The site on this RidA/YER057c/UK114 family protein from Pseudomonadota posed a mixed chemical problem: its helices and neighbouring loops set acidic and basic side chains among nonpolar ones, and charges are costly to bury without a partner. The structures and binding effects described here, however plausible, were computed and not measured.

Target sequence: MKHIDNNGRRSRAVVANGAVYLGGQVANDWDGDITAQTRETLARIDAVLKEAGSSRNKLVQATIWLKTMDDYDAMNAVWDAWIDKERAPARMCGVTEMADERIRIEIIGIATC

Starting binder, a 123-residue nanobody: QVQLQESGGGLVQPGGSLRLSCAASGFTLDNSIMSWVRQAPGEGREWVSDIIWGSGVTWYADSVKGRFTIARDNVKNTLYLLMDSLKSDDTAVYYCARFEISLEDPPRGIRHWGQGTQVTVSS

In silico complex, binder last:
């Protein structure tokens, strides 16, 4: 079992049983609009998946939490340019209250490795 | 420390092409999102394109999609913007920027900017 970026409260990802379990990823720059925050969030997922011996085309499940569904189409435009369309994961998108009012998106997922 | 230096700007006729370069020094770009951002006279900054350096995934603003190409050269540690079918609306100072992908709980990531290179499309 491998823990990536364990800070004592949580890991950014855990690798176990041939799978990568991503923690919730958000942007670092919370002043960005939804498209900027989504691009940064997806870039962080790329980096964590690579460290875990995986990649975005091995993503099997994604849960996308938005601050508001008003952001849905703009988020999808960024997502669609990033995802491997032949290997799109099982995906859910919903609305939730975030840890900070500026956070517009948080993504959690599971990948094979 | 981190330095970004743009080059390749100039005067070009509509329909022409330019290649902008952004040389990075003092670090590798493996954990970076690299960006082109432009600012026309009297306007705010307009995002043009991003690339995730490690994976090579790219995004483009609608205003440039199909005409501009962002590219990278790992050996030269250099970011490019290949601009085709230039229009007068593309006249701007073009900046490259680096955003380090932070693994932290998190302060906000630090964005580094170059000084910019002027592109002028004159009919």
């Amino acid at each position: 079992m491998k823990h990536i970026d364990n800070n004592g409260r949580r890991s950014r990802a855990v690798v176990a049983n041939g799978a990568v379990y991503l923690g919730g990823q958000v942007a670092n720059d919370w002043d960005g609009d939804i498209t900027a925050q989504t691009r940064e969030t997806l870039a962080r997922i790329d980096a964590v998946l690579k460290e875990a011996g995986s990649s975005r085309n091995k993503l099997v499940q994604a849960t996308i939490w938005l601050k508001t569904m008003d952001d849905y189409d703009a988020m999808n435009a960024v997502w669609d340019a990033w995802i491997d369309k032949e290997r799109a994961p099982a995906r859910m998108c919903g609305v939730t209250e975030m840890a900070d009012e500026r956070i517009r998106i948080e993504i959690i997922g599971i990948a094979t490795c | 420390q981190v330095q970004l230096q743009e080059s390749g700007g100039g005067l070009v006729q509509p329909g022409g092409s330019l290649r902008l370069s952004c040389a990075a020094s003092g670090f590798t770009l493996d954990n970076s999102i690299m960006s082109w951002v432009r600012q026309a006279p009297g306007e705010g900054r307009e995002w043009v394109s991003d690339i995730i350096w490690g994976s090579g995934v790219t995004w483009y603003a609608d205003s440039v999609k199909g005409r501009f190409t962002i590219a990278r050269d790992n050996v030269k540690n250099t970011l490019y913007l290949l601009m085709d079918s230039l229009k007068s609306d593309d006249t701007a100072v073009y900046y490259c920027a680096r955003f380090e992908i932070s693994l932290e709980d998190p302060p906000r990531g630090i964005r580094h900017w170059g000084q910019g290179t002027q592109v002028t499309v004159s009919s």

Residues were numbered sequentially along each chain, not by an antibody scheme. Each step edited the binder and was ranked against the template, the best design up to that point.

Step 1 changed Ser55 to Lys and Asp105 to Pro; the binder was now predicted to bind far less readily. In the template, Ser55 in CDR2 hydrogen-bonded to target Asp46, and Asp105 in CDR3 formed a salt bridge with target Arg10. The variant could not be placed reliably. Proline cannot replace that charge, though either edit may have been responsible, and neither was kept.

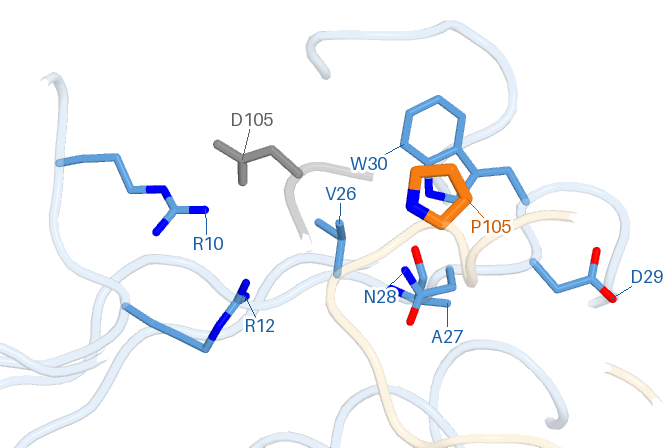
Asp105 to Pro, overlaid on the template pose near target Arg10 and Arg12, with the old side chain gray, the new one orange and target residues blue. The close-ups each come from a single predicted structure, whose polar contacts are dashed; a bond that most other predictions lack is treated as absent in the text.

Per the model, Trp59 to Tyr in step 2 probably impaired recognition of the target. This CDR2 tryptophan had rested against target Arg39, Val78 and Trp82 and hydrogen-bonded to the Val78 backbone. Tyrosine gave no dependable pose and was dropped. Its smaller ring presumably could not supply both the packing and the bond geometry of the indole.

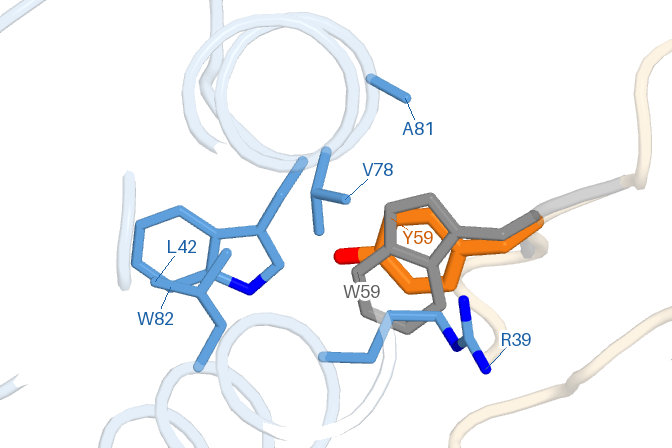
Trp59 to Tyr, overlaid on the template pose near target Arg39, Val78 and Trp82.

Step 3, Ile33 to Leu with Ser102 to Thr, was worth a look because it improved predicted binding. Leu33 in CDR1 lay against target Glu40 and Ala43, as isoleucine had. In CDR3, residue 102 exchanged a backbone hydrogen bond to target Arg44 for a hydrogen bond to target Asn28. The gain could not be assigned to either edit alone, and both entered the template.

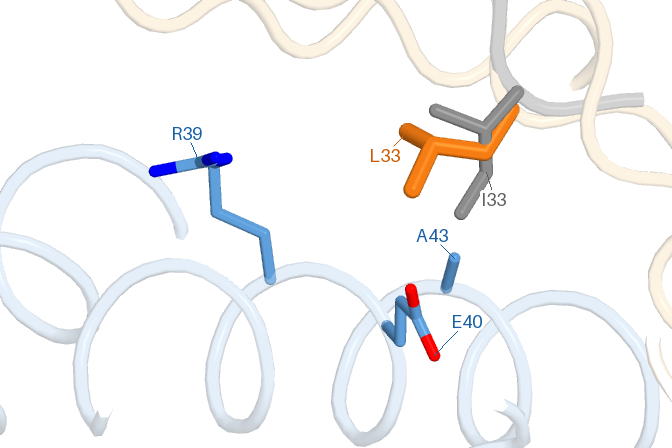
Ile33 to Leu beside target Arg39, Glu40 and Ala43.

Step 4 changed Trp59 to Phe and Thr102 to Ser; the binder was now expected to engage the target far less readily. Trp59 had hydrogen-bonded to the backbone of target Val78, which phenylalanine cannot do, and Thr102 to target Asn28. With the variant's placement uncertain, the two effects could not be separated, and the template stood.

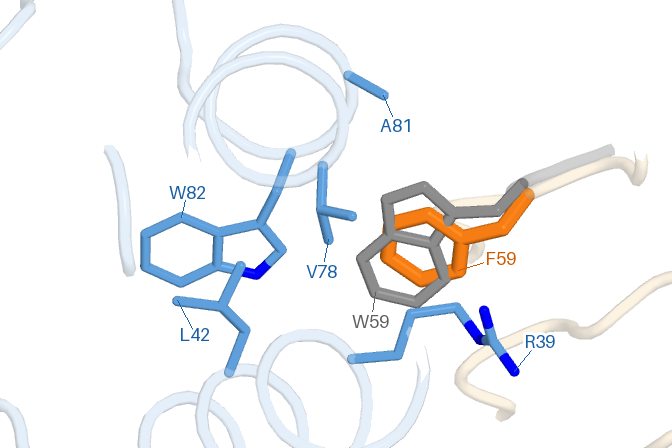
Trp59 to Phe among target Arg39, Val78 and Trp82.

According to the model, Asp50 to Ser in step 5 probably impaired recognition severely. Asp50 in CDR2 had lain against target Arg39 and formed a salt bridge with it. No trustworthy complex emerged, and the edit was discarded. A short, neutral serine likely left the arginine without a countercharge where the binder covered it.

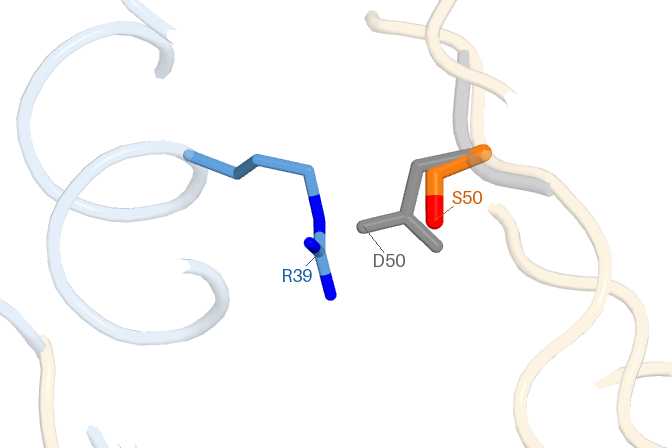
Asp50 to Ser, overlaid on the template pose beside target Arg39.

Step 6, Ser55 to Tyr with Pro107 to His, merited a look because it greatly weakened computed binding. Ser55 had bonded to target Asp46, while Pro107 in CDR3 nestled against target Val26, Ala27, Asn28 and Arg44. Either bulkier ring may have crowded its site, but there was no reliable pose to confirm this. Both edits were set aside.

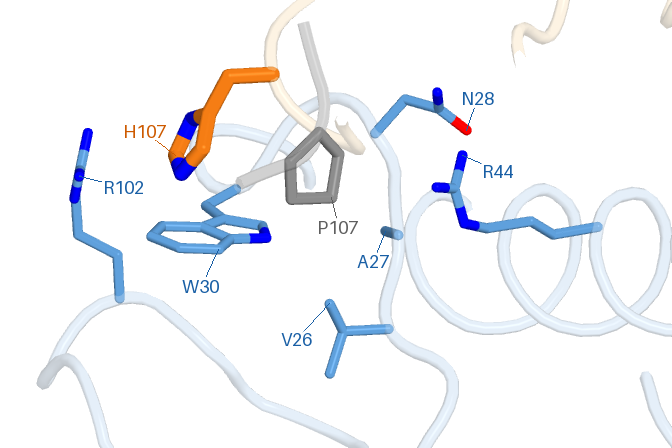
Pro107 to His near target Val26, Ala27, Asn28 and Arg44.

Step 7 changed Leu33 to Pro; the modelled binder now bound far less readily. Leucine had covered Glu40 and Ala43 on a target helix, and the variant found no convincing position. Proline has a shorter reach and no backbone NH, so it may have disturbed both this packing and the local fold. Leu33 stayed.

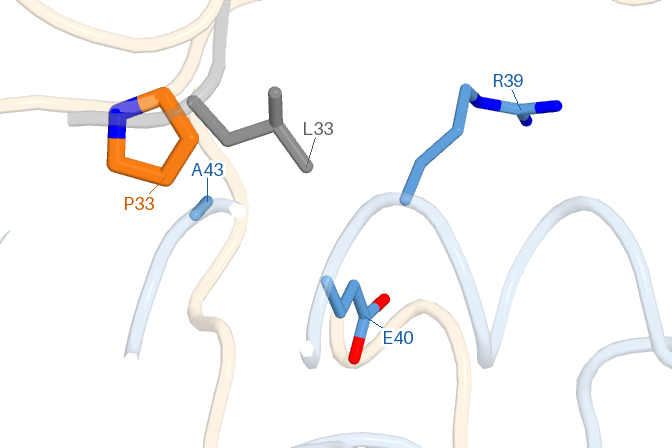
Leu33 to Pro, overlaid on the template pose near target Glu40 and Ala43.

Per the model, Phe99 to Met in step 8 probably enhanced recognition. The CDR3 phenylalanine had touched target Asn28, Asp29 and Glu40, of which methionine retained only Asn28, and binder Thr102 lost its hydrogen bond to that residue. These losses did not explain the gain, although a flexible chain may have suited the polar patch better than a rigid ring. Met99 joined the template.

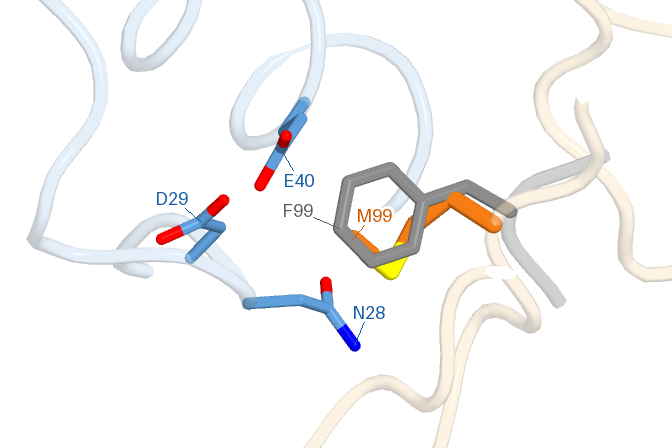
Phe99 to Met beside target Asn28, Asp29 and Glu40.

Step 9 changed Ile52 to Thr and Val57 to Ile; the binder was now predicted to associate far less readily. In CDR2, Ile52 had contacted target Ala43 and Asp46, and Val57 target Arg56 and Trp82. The variant's pose was unresolved. Lost nonpolar surface at 52 or added bulk at 57 could have spoiled the fit, and neither edit was retained.

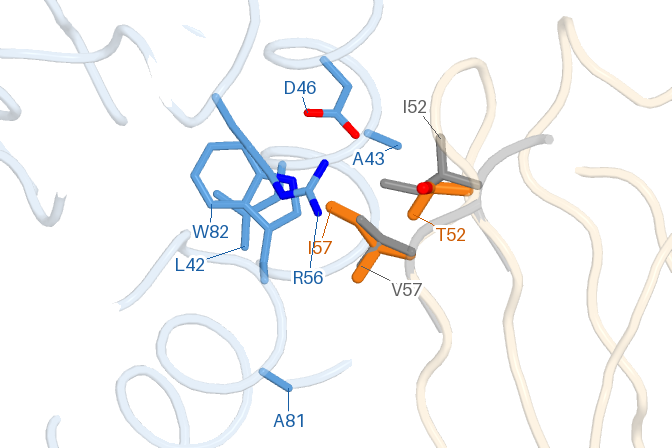
Ile52 to Thr and Val57 to Ile, overlaid on the template pose near target Ala43, Asp46, Arg56 and Trp82.

In the model, Pro107 to Glu with Arg111 to Asn in step 10 probably impaired recognition greatly. Pro107 had sat against target Val26, Asn28 and Arg44, and Arg111 in CDR3 had formed salt bridges with target Asp29 and Glu40. No pose was secure, but a more negative, less constrained loop plausibly matched this acidic stretch poorly. The template was unchanged.

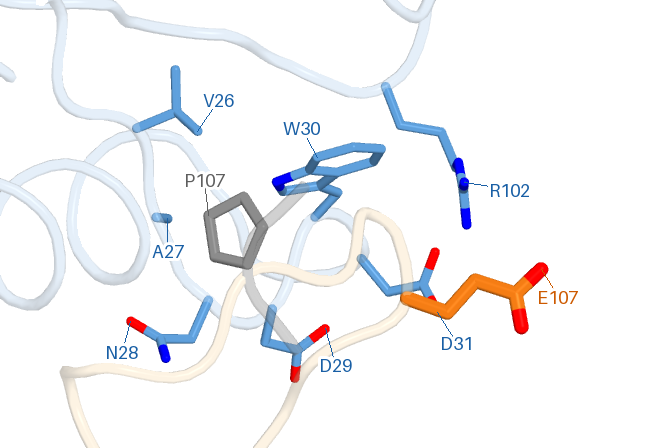
Pro107 to Glu, overlaid on the template pose near target Val26, Asn28, Asp29 and Asp31.

Step 11, Leu33 to Gln with Asp105 to Ala, deserved a look because it sharply reduced predicted binding. One edit put a polar amide where leucine had met target Glu40 and Ala43; the other removed the carboxylate paired with target Arg10. Either could account for the loss. The variant lacked a credible placement and was not carried forward.

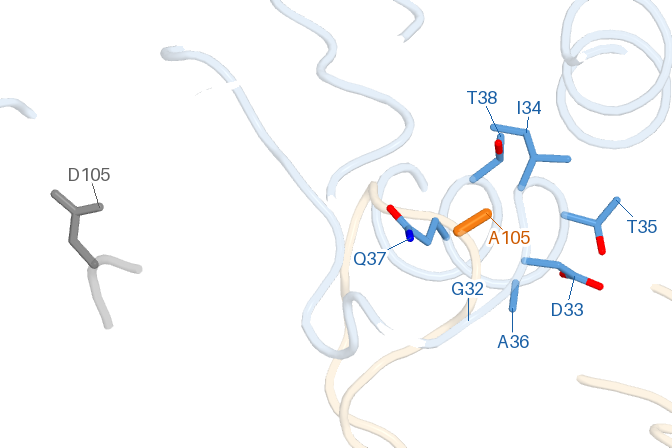
Asp105 to Ala, overlaid on the template pose, with target residues Gly32 through Thr38.

Step 12 changed Gly54 to Asp and Trp59 to Phe; the binder was now computed to bind less readily. Asp54 in CDR2 formed a salt bridge with target Lys50, where glycine had no consistent partner, and binder Pro107 gained contact with target Ala27. Phe59 still met target Arg39, Val78 and Trp82 and traded Leu42 for Ala81, but lost the hydrogen bond to the Val78 backbone. That loss may have outweighed the new ion pair. Neither edit was kept.

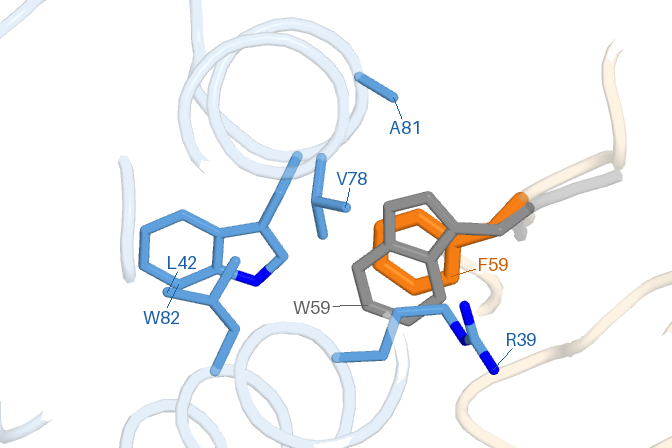
Trp59 to Phe among target Arg39, Leu42, Val78, Ala81 and Trp82.

Per the model, Leu33 to Asn with Glu100 to Ser in step 13 probably impaired recognition severely. Leu33 had leaned on target Glu40 and Ala43, whereas Glu100 in CDR3 only grazed target Asn28. Losing the leucine therefore seemed the likelier cause, though a paired edit with an uncertain pose could not establish it. The template stood.

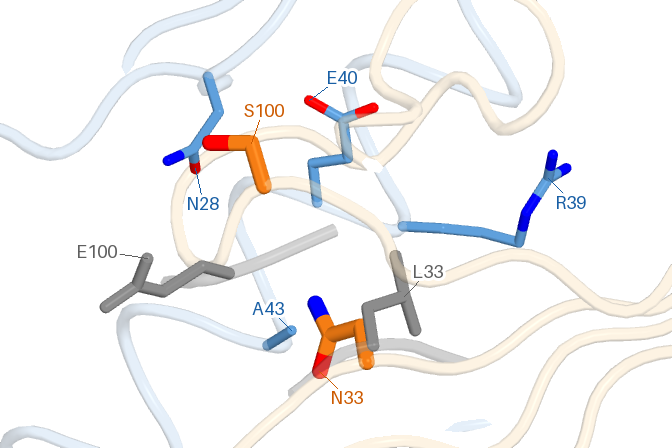
Leu33 to Asn and Glu100 to Ser, overlaid on the template pose near target Asn28, Glu40 and Ala43.

Step 14, Met99 to Leu with Leu103 to Ile, was worth a look because it improved modelled binding. Leu99 kept target Asn28 and added Glu40. In the same loop, residue 103 moved from target Arg12 to Asp5, Ala47 and Val48, the last two offering nonpolar surface suited to isoleucine. Binder Glu104 and Gly109 gained backbone hydrogen bonds to target Arg44 and Asn28, respectively. Binder Asp105 shifted its packing from target Arg10 to Arg12, and binder Arg111 lost its salt bridge to target Asp29. CDR3 appeared to have reseated as a whole, and both edits entered the template.

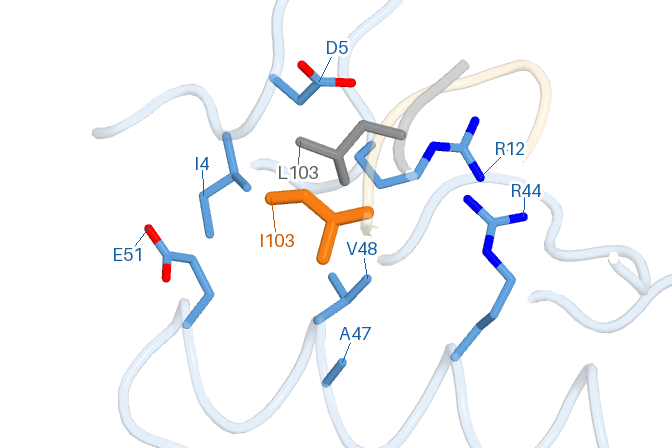
Leu103 to Ile among target Asp5, Arg12, Ala47 and Val48.

Step 15 changed Ile103 to Arg and Asp105 to Gly; the binder was now expected to bind far less readily. Arg103 formed salt bridges with target Asp5 and Glu51 and a backbone hydrogen bond to Arg12, but left Ala47 and Val48. Gly105 merely brushed target Arg10 and Arg12, both formerly paired with the aspartate. Binder Pro107 lost target Arg44, and binder Gly109 its bond to target Asn28. Gains at binder Ile52, Trp59 and Thr102 evidently did not compensate, and the edits were dropped.

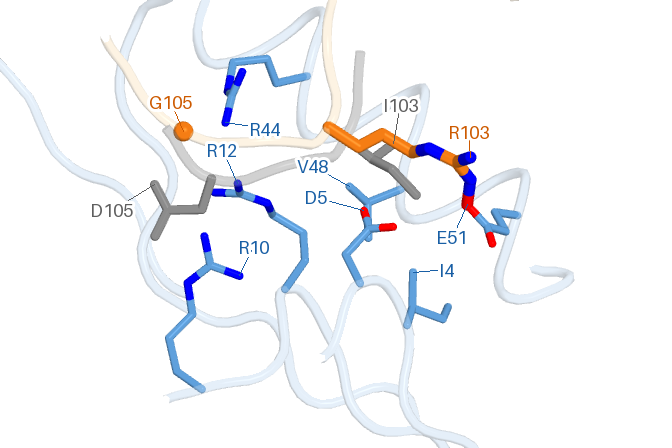
Ile103 to Arg and Asp105 to Gly near target Asp5, Arg10, Arg12 and Glu51.

By the model's account, Ser55 to Asn with Leu99 to Tyr in step 16 probably impaired recognition greatly. Asn55 preserved the hydrogen bond to target Asp46, while Tyr99 exchanged packing against target Asn28 and Glu40 for a hydrogen bond to Asp29. Binder Ile103 gained a backbone bond to target Arg12, but binder Gly109 lost its own to target Asn28. The ring may have displaced CDR3, although a cost from Asn55 could not be excluded. Neither edit was kept.

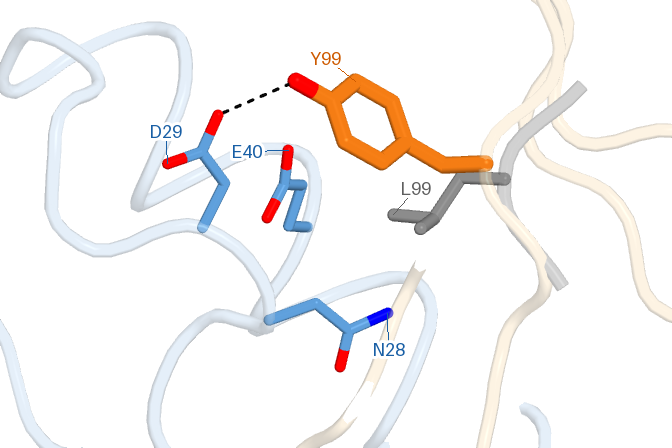
Leu99 to Tyr beside target Asn28, Asp29 and Glu40.

The best design of the series came from step 14 and differed from the start by Ile33 to Leu, Phe99 to Leu, Ser102 to Thr and Leu103 to Ile. It ranked far above the start in predicted binding, and its interface was modelled with confidence.

Final sequence: QVQLQESGGGLVQPGGSLRLSCAASGFTLDNSLMSWVRQAPGEGREWVSDIIWGSGVTWYADSVKGRFTIARDNVKNTLYLLMDSLKSDDTAVYYCARLEITIEDPPRGIRHWGQGTQVTVSS

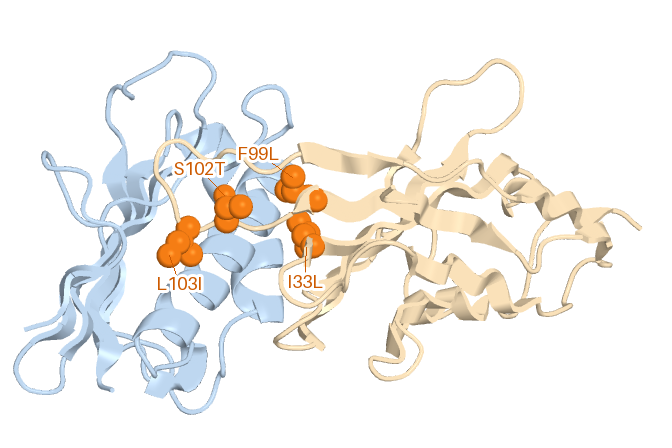
The whole final complex, with the target pale blue, the binder pale orange and side chains that differ from the start as orange spheres.

Overall, the predictions favored a binder that met target Arg39 with a carboxylate at position 50 and a tryptophan at 59, whose indole also reached target Trp82 and the Val78 backbone. They favored aliphatic side chains along the helix bearing target Glu40 to Val48: leucine at 33 and 99 and, on the evidence of paired edits, isoleucine at 52 and 103. Paired edits likewise supported a small hydrogen-bonding residue at 55, proline at 107, aspartate at 105 opposite target Arg10 and Arg12, and arginine at 111 opposite target Glu40. The predictions disfavored smaller rings at 59, aromatic residues at 99, proline or polar amides at 33, and giving up established packing, hydrogen bonds or ion pairs in return for new salt bridges.